A binding site in which leucines lie among glutamates and arginines poses a double chemical problem: a partner has to cover the nonpolar surface while compensating any charged group that it takes away from water. The site considered here belongs to an anti-anti-sigma factor from Propionibacteriales, and the binder is a 122-residue nanobody. All structures are computed, and every effect described comes from a model's assessment of the predicted interface rather than from measurement.

Target sequence: MRDVEVVDRGSHEIVVFLRGDIDDAMEHDLRAALREIALLEEINDLDRVVVDARDVTTMGRAGLCFLLNLERYGEGRFEVDLSALSRPALRALERSHWHHLPVEA

Starting nanobody: QVQLQESGGGLVQAGGSLRLSCAASGNISGFFITGWYRQAPGKERELVAGISVFGSTKYADSVKGRFTISRDNAKNTVYLQMNSLKPEDTAVYYCAVGRTLNSWRLASMDYWGQGTQVTVSS

A model of the two together, with the target as the first chain:
């Protein structure tokens, strides 16, 4: 299974479900999910986005980029809650600096 | 359980520099942000600088251009380089870690260090 689902929970909260193999094949769907979140923010003034990734089996570059973009878009807008990660998703996130350190220039 | 140990505080003349360290030990898995906060006597604790797991940084307006936060993942240590220090920077400095990706509110931070005193004389 390979899935991303955006659910508006009301009360200024969204849950984003990630399931299965979150790899580059999902790049289009992940961009669409981010656009949907941005539209919901404009309409409803969100307080929190919860990422539910308990069913993620692998998290690749596209998944990490989605989370980075969500962090950046959420700055000054909403809190991104990452308390519901599978062990594979947690490992991928903790190793994200491994791909590229920020270059000061 | 996570333990945070601040070091590097002390007395310095205005215009001087200090480097604070926040060393983390214990089970640090699942903490995605680290922040430096400060509290001067009679004032509320406030965010000074923060860094996320992605390396994104945030600074209080009063310290932008003077302070730099950085992380050494091999040592599980976050640093605050403080340059061009002013008497107004005098405070106890605390580090804290949280499980959110981007919330710097005090209530969102799960573990705190004991603090280190920074005193800037004029």
């Amino acid at each position: 299974m390979r899935d991303v689902e955006v659910v508006d929970r009301g009360s200024h909260e969204i849950v984003v479900f990630l399931r299965g193999d979150i790899d580059d094949a999902m790049e289009h769907d992940l961009r669409a999910a981010l656009r949907e979140i941005a539209l919901l923010e404009e309409i409803n003034d969100l307080d929190r986005v919860v990422v539910d990734a308990r069913d993620v089996t692998t998290m690749g570059r596209a998944g990490l980029c989605f989370l980075l973009n969500l962090e950046r878009y959420g700055e000054g807008r909403f809190e991104v809650d990452l308390s519901a990660l599978s062990r594979p998703a947690l490992r991928a996130l903790e190793r994200s600096h491994w791909h590229h350190l920020p270059v000061e220039a | 359980q996570v333990q945070l140990q601040e070091s590097g505080g002390g007395l310095v003349q205005a215009g001087g520099s200090l480097r604070l360290s926040c060393a983390a030990s214990g089970n640090i898995s699942g903490f995605f942000i680290t922040g430096w906060y400060r509290q001067a006597p009679g004032k509320e604790r406030e965010l000074v600088a923060g860094i996320s797991v992605f390396g994104s940084t945030k600074y209080a307006d009063s310290v932008k251009g003077r302070f730099t936060i950085s992380r050494d993942n091999a040592k599980n240590t976050v640093y605050l380089q403080m340059n061009s220090l002013k008497p107004e920077d005098t405070a106890v400095y605390y580090c804290a870690v949280g499980r959110t990706l981007n919330s710097w509110r005090l209530a969102s931070m799960d573990y705190w260090g004991q603090g280190t005193q920074v005193t800037v004389s004029s």

Numbering runs sequentially along each chain and follows no antibody scheme. In the starting model, the binder's Phe32 (CDR1) and Val53 and Phe54 (CDR2) cover leucines on and beside the target's helices. In CDR3, Leu101 makes a backbone hydrogen bond to Val80 in a target strand. Polar binder residues reach the target's Glu71, Glu75, Glu79 and Glu94. Each mutant is made from, and compared with, the running best, initially this design.

The sequence containing Ser56His is predicted to bind the target more loosely. In CDR2, Ser56 hydrogen-bonds to the target's Glu71. Histidine keeps that bond, adds one to the neighbouring Arg72 and rests against both. Elsewhere, despite some new contacts, Val53 leaves the target's Leu93 and Arg105 loses its salt bridge to the target's Glu79, so the local gain may come at the cost of the wider fit.

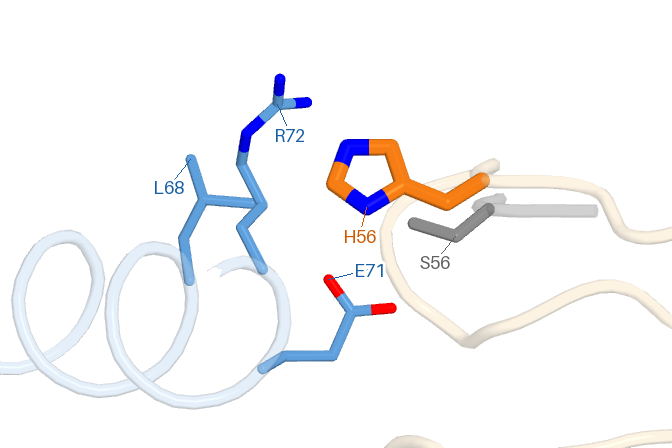
Ser56His beside the target's Leu68, Glu71 and Arg72, with the old side chain in gray, the new one in orange and target residues in blue. These views use one predicted model apiece and draw its polar contacts as dashes; the text goes by what most predictions agree on, which may be fewer bonds.

For binding to the target, Phe54Trp is predicted to be strongly detrimental. The phenyl ring lies against the target's Leu67, Leu68 and Leu93, whereas the mutant cannot be placed on the target with confidence. Tryptophan is also hydrophobic, so the likely difficulty is the size and shape of its indole.

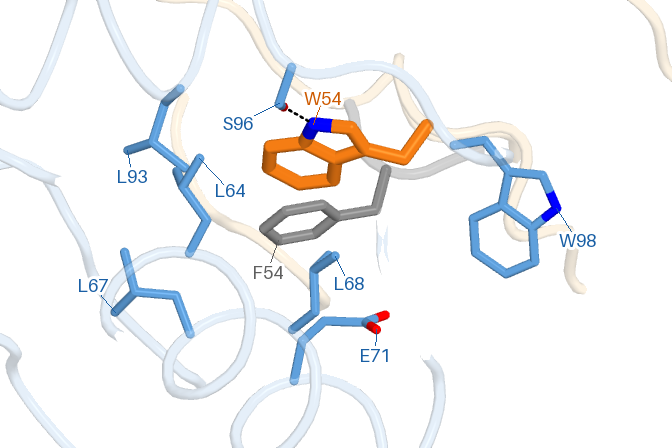
Phe54Trp among the target's Leu67, Leu68, Leu93 and Trp98.

What Phe31Leu and Asp110Ala together produce is weaker predicted binding. Neither position, in CDR1 and CDR3 respectively, touches the target consistently before or after mutation. The contacts do not explain the loss, although an effect on loop shape is conceivable.

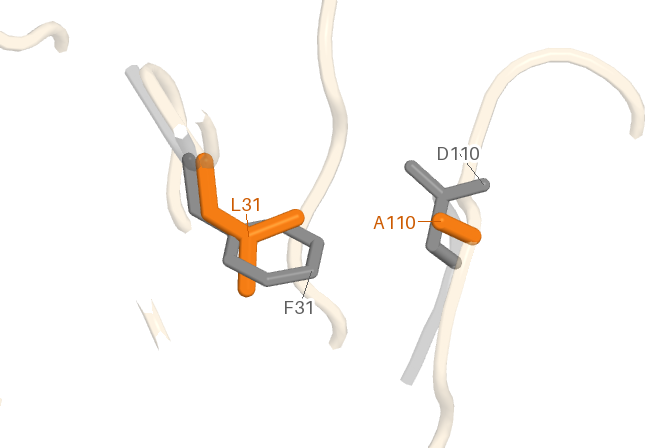
Phe31Leu and Asp110Ala, with no target residue near enough to be drawn.

Against the running best, the mutant with Gly30Thr, Ser52Pro and Lys58Gly is computed to be far weaker. The original residues supply a backbone hydrogen bond to the target's Glu94, a hydrogen bond to its Glu71 and a salt bridge to its Glu75, respectively. No reliable complex emerges for the mutant. Losing a hydroxyl and a positive charge beside acidic residues could be responsible, as could altered backbone preferences.

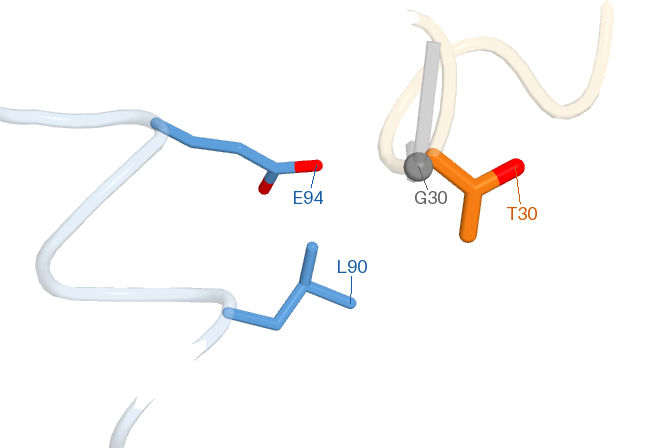
Gly30Thr near the target's Leu90 and Glu94, with the mutant laid onto the earlier design's pose.

The variant carrying Val53Gly, Asn102Arg and Ser103Asp loses much of its predicted affinity. Val53 touches the target's Leu93, Asn102 hydrogen-bonds to the target backbone at Phe78 and Val80, and Ser103 lies against the target's Glu79. The mutant's position is uncertain. Glycine removes nonpolar surface, arginine demands more room and aspartate would bring like charges together, but their effects cannot be separated.

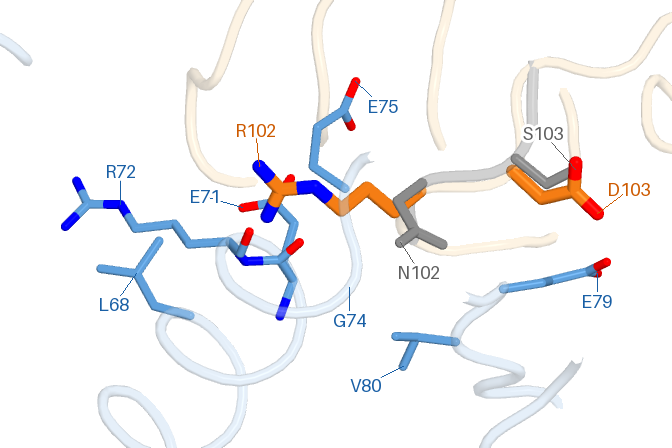
Asn102Arg and Ser103Asp near the target's Glu71, Glu79 and Val80, with the mutant laid onto the earlier design's pose.

The sequence containing Phe54Pro and Leu101Phe is expected to bind much more loosely. Besides pairing with the strand, Leu101 fits against the target's Glu71, Val80 and Leu82. A ring may crowd that space, while proline at 54 gives up the aromatic cover over the leucines. The model finds no convincing way to dock this mutant.

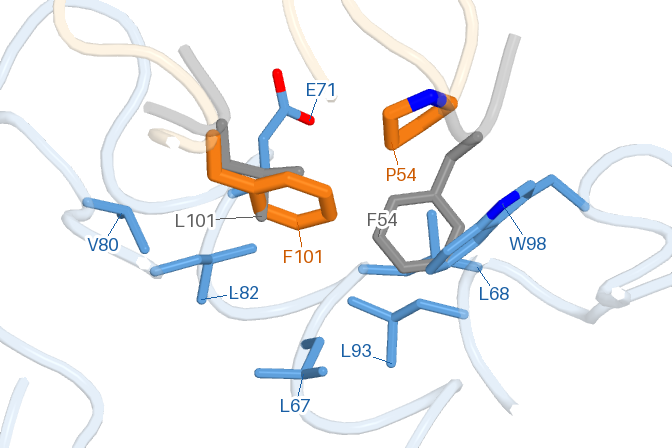
Leu101Phe and Phe54Pro with the target's Leu67, Leu68, Val80, Leu82 and Leu93.

For predicted binding, the pairing of Gly55Asn with Ala107Glu is beneficial. Gly55 has no consistent target contact, and the asparagine only grazes the target's Trp98. Position 107, in CDR3, makes no lasting contact in either form. So small a change in contacts hardly explains the gain, but both mutations pass into the running best.

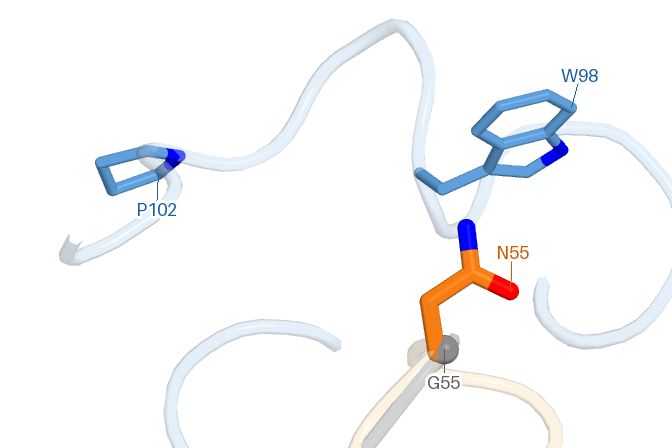
Gly55Asn near the target's Trp98 and Pro102.

What Ser52Glu produces in the model is tighter binding. This is chemically surprising, since a hydrogen bond to the target's Glu71 gives way to a like charge beside it. The surroundings also rearrange: Val53 gains a backbone hydrogen bond to the target's Trp98 and Ser56 gains bonds to its Arg72 and Glu75, while Lys58 loses its salt bridge and Asn102 some of its strand contacts. The new bonds may outweigh the repulsion, and Glu52 is carried forward.

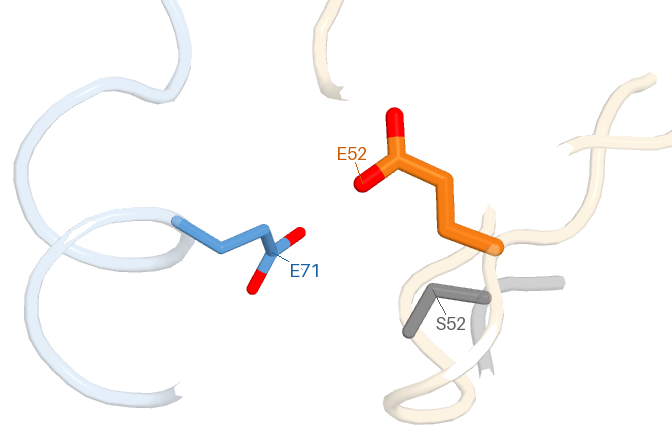
Ser52Glu beside the target's Glu71.

Compared with the running best, Asn55Gly is predicted to be roughly equivalent. Restoring glycine removes only glancing contact with the target's Trp98 and His99. The asparagine therefore seems to contribute little in this background. That points tentatively to Glu107 as the source of the earlier gain, although position 52 has changed in the meantime. The running best keeps Asn55.

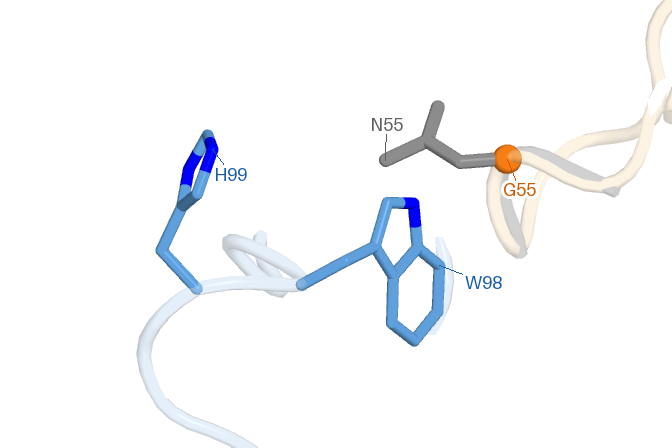
Asn55Gly near the target's Trp98 and His99.

The variant with Phe32Val, Glu52Gly and Arg105Thr suffers a large loss of predicted affinity. Phe32 spans the target's Leu82, Leu85, Leu90 and Leu93, while Arg105, though close to the target's Arg48, forms a salt bridge with its Glu79. The mutant has no well-defined binding mode. Valine's shorter reach and the missing positive charge are plausible causes, and the glycine may also contribute.

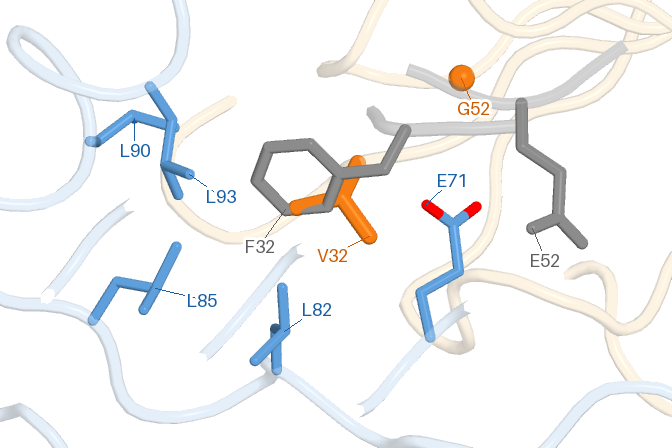
Phe32Val and Glu52Gly with the target's Glu71, Leu82, Leu85, Leu90 and Leu93.

The sequence containing Phe32Lys alone is predicted to bind far more loosely. Lysine still touches the target's Leu82 and Leu93 but not its Leu85 or Leu90, and the binder's Ser29 and Gly30 lose their hydrogen bonds to the target's Glu94. A flexible, charged chain is presumably a poor substitute for a ring among leucines, and that ring may also hold CDR1 in place.

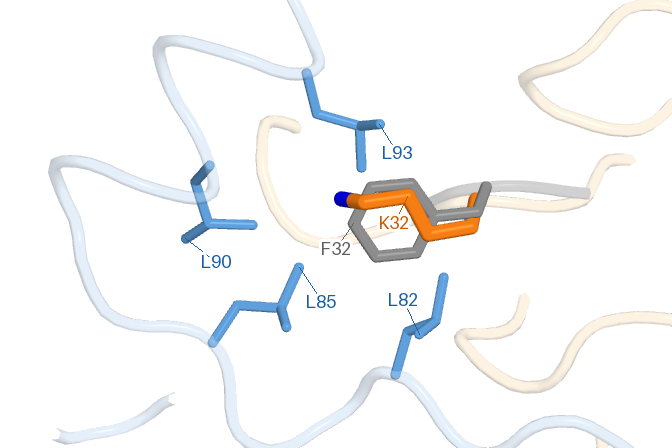
Phe32Lys among the target's Leu82, Leu85, Leu90 and Leu93.

For binding, the combination of Phe32His, Phe54Tyr and Ser56Glu is computed to be strongly detrimental. Of the target's leucines, His32 retains only Leu82, to whose backbone it hydrogen-bonds. Tyr54 keeps the phenylalanine's nonpolar contacts but loses a backbone hydrogen bond to the target's Arg72. Glu56 trades serine's hydrogen bonds for a salt bridge to that arginine, and sits close to the target's Glu71 and Glu75. Poorer leucine coverage and crowded negative charge could both be costly.

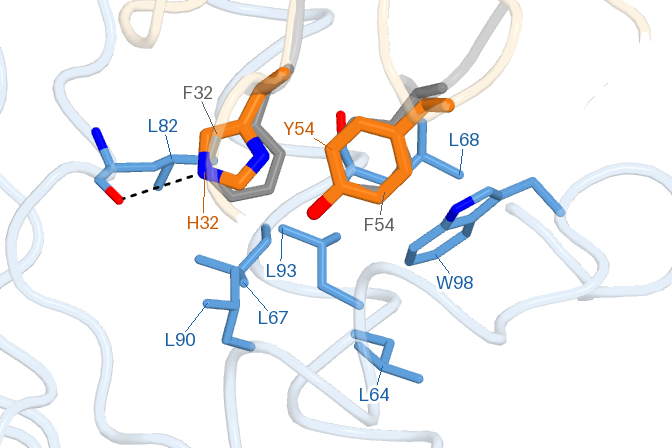
Phe54Tyr and Phe32His with the target's Leu67, Leu68, Leu82, Leu90, Leu93 and Trp98.

What Glu52Ser, Ser56Phe and Ser103Ala jointly produce is tighter predicted binding. Ser52 replaces the like charge with its original hydrogen bond to the target's Glu71, and Lys58 regains its salt bridge to the target's Glu75. Phe56 gives up serine's hydrogen bonds to lie across the target's Leu68, Glu71 and Arg72, where the aliphatic parts of the charged residues can offer nonpolar surface. Ala103 loses a hydrogen bond to the target's Glu79 but stays against it. Some contacts lapse elsewhere, including that of Phe32 with the target's Leu85. The gain belongs to the set, and all three mutations enter the running best.

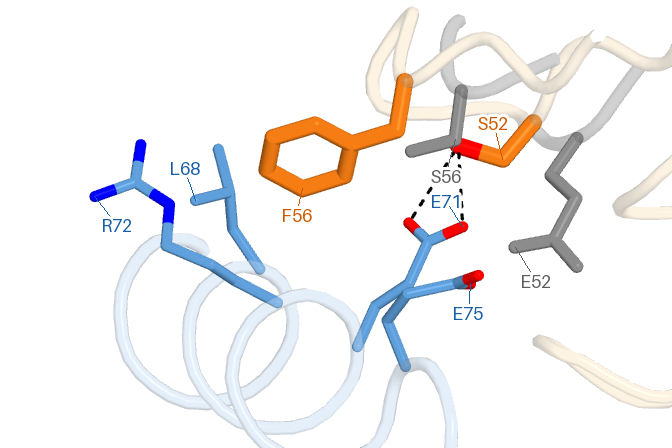
Ser56Phe and Glu52Ser with the target's Leu68, Glu71, Arg72 and Glu75.

Set against the running best, Phe54Tyr alone is far weaker in the prediction. Phe54 here touches the target's Leu67, Leu68, Leu93 and Trp98, and the tyrosine mutant cannot be reliably positioned. As only a hydroxyl has been added, the pocket appears to have little room for extra bulk or polarity.

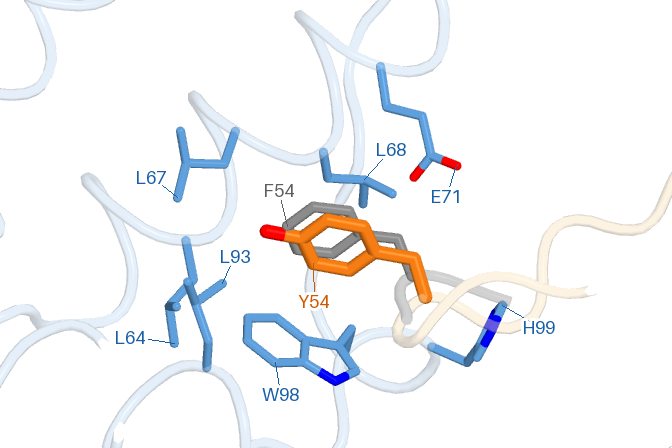
Phe54Tyr among the target's Leu67, Leu68, Leu93 and Trp98.

The Phe56Ala variant loses a great deal of predicted affinity. Alanine merely brushes the target's Glu71 and leaves its Leu68 and Arg72 uncovered. Asn102 also loses a hydrogen bond to the backbone of that glutamate, and new contacts made by Phe32, Arg99 and Thr100 of the binder evidently do not compensate. The ring thus appears important in this background, although the comparison is with alanine and not the original serine.

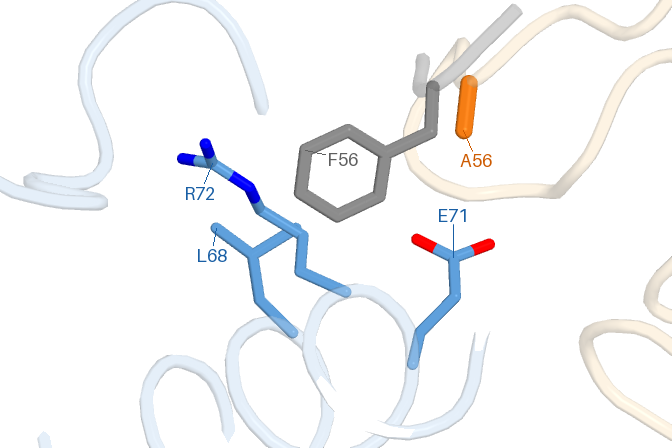
Phe56Ala beside the target's Leu68, Glu71 and Arg72.

The sequence containing Ser52Thr, Phe54Gly and Tyr59Gln is predicted to bind much more loosely. Threonine could in principle keep serine's bond to the target's Glu71, and Tyr59 has no regular target contact, but glycine would leave the leucine pocket empty. That is the likeliest cause, though it is not isolated and the mutant's placement is unresolved.

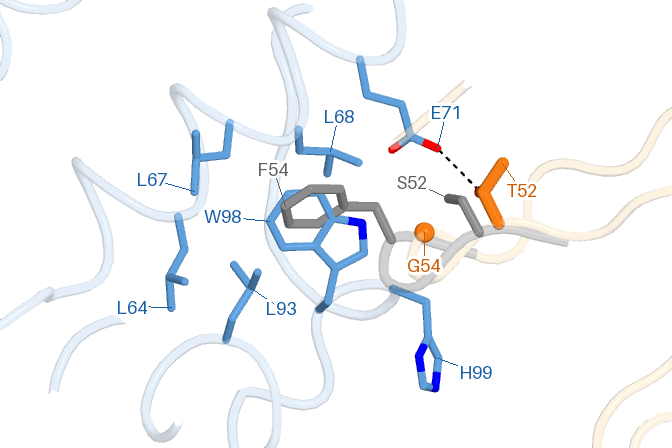
Phe54Gly and Ser52Thr with the target's Leu67, Leu68, Glu71, Leu93 and Trp98.

For predicted binding, Ser29Thr with Phe54Ser and Arg105Thr is strongly detrimental. Ser29 hydrogen-bonds to the target's Glu94, as threonine might too. The other mutations put a small polar group in the leucine pocket and remove the charge that pairs with the target's Glu79. Either could account for the loss, and no trustworthy complex is available to distinguish them.

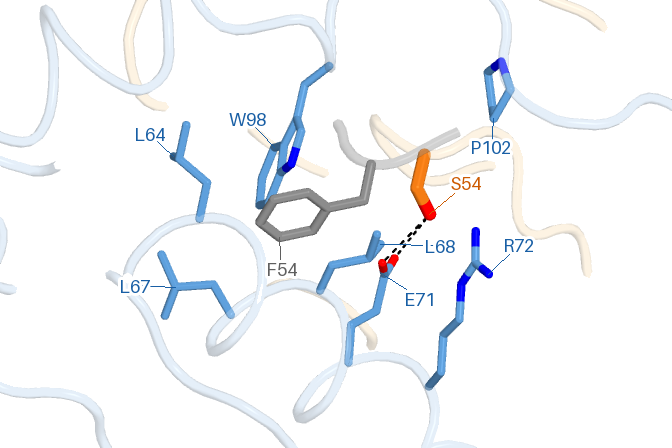
Phe54Ser near the target's Leu67, Leu68 and Trp98.

The best design overall differs from the start by Gly55Asn, Ser56Phe, Ser103Ala and Ala107Glu. Its interface is modelled with confidence, and its predicted binding is far better than that of the starting nanobody.

Final nanobody: QVQLQESGGGLVQAGGSLRLSCAASGNISGFFITGWYRQAPGKERELVAGISVFNFTKYADSVKGRFTISRDNAKNTVYLQMNSLKPEDTAVYYCAVGRTLNAWRLESMDYWGQGTQVTVSS

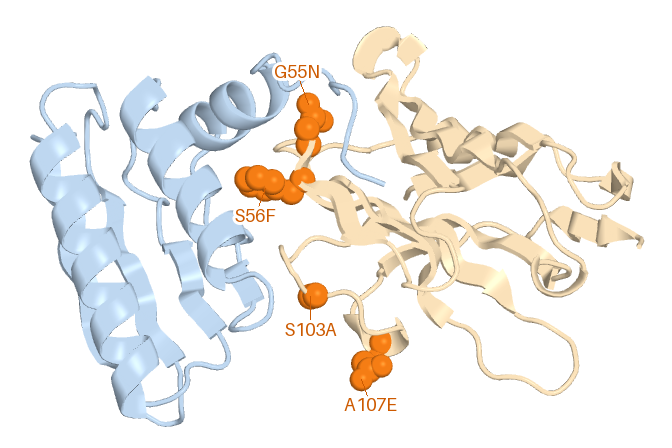
The final complex, with the target in pale blue, the binder in pale orange and side chains that differ from the start as orange spheres.

The predictions favor a binder that covers this site with phenylalanines. Phe32 lies on the target's Leu82, Leu90 and Leu93, Phe54 on its Leu67, Leu68, Leu93 and Trp98, and Phe56 across its Leu68, Glu71 and Arg72. Single mutations argue against lysine at 32, against tyrosine or tryptophan at 54, and against alanine at 56, where histidine also does worse than serine. Indeed, every mutant that replaces Phe32 or Phe54 fares much worse.

Around this core, the favored design keeps Val53 on the target's Leu93, Leu101 and Asn102 along the strand, and a small residue at 103. It meets the target's glutamates with hydrogen-bond donors or positive charges: Ser29 and Gly30 at Glu94, Ser52 at Glu71, Lys58 at Glu75 and Arg105 at Glu79. The evidence for these is less direct, since most change only in combination, and position 52 also accepts glutamate. Position 55 appears permissive. The predictions chiefly advise against shrinking, enlarging or adding polarity to the rings that cover the leucines.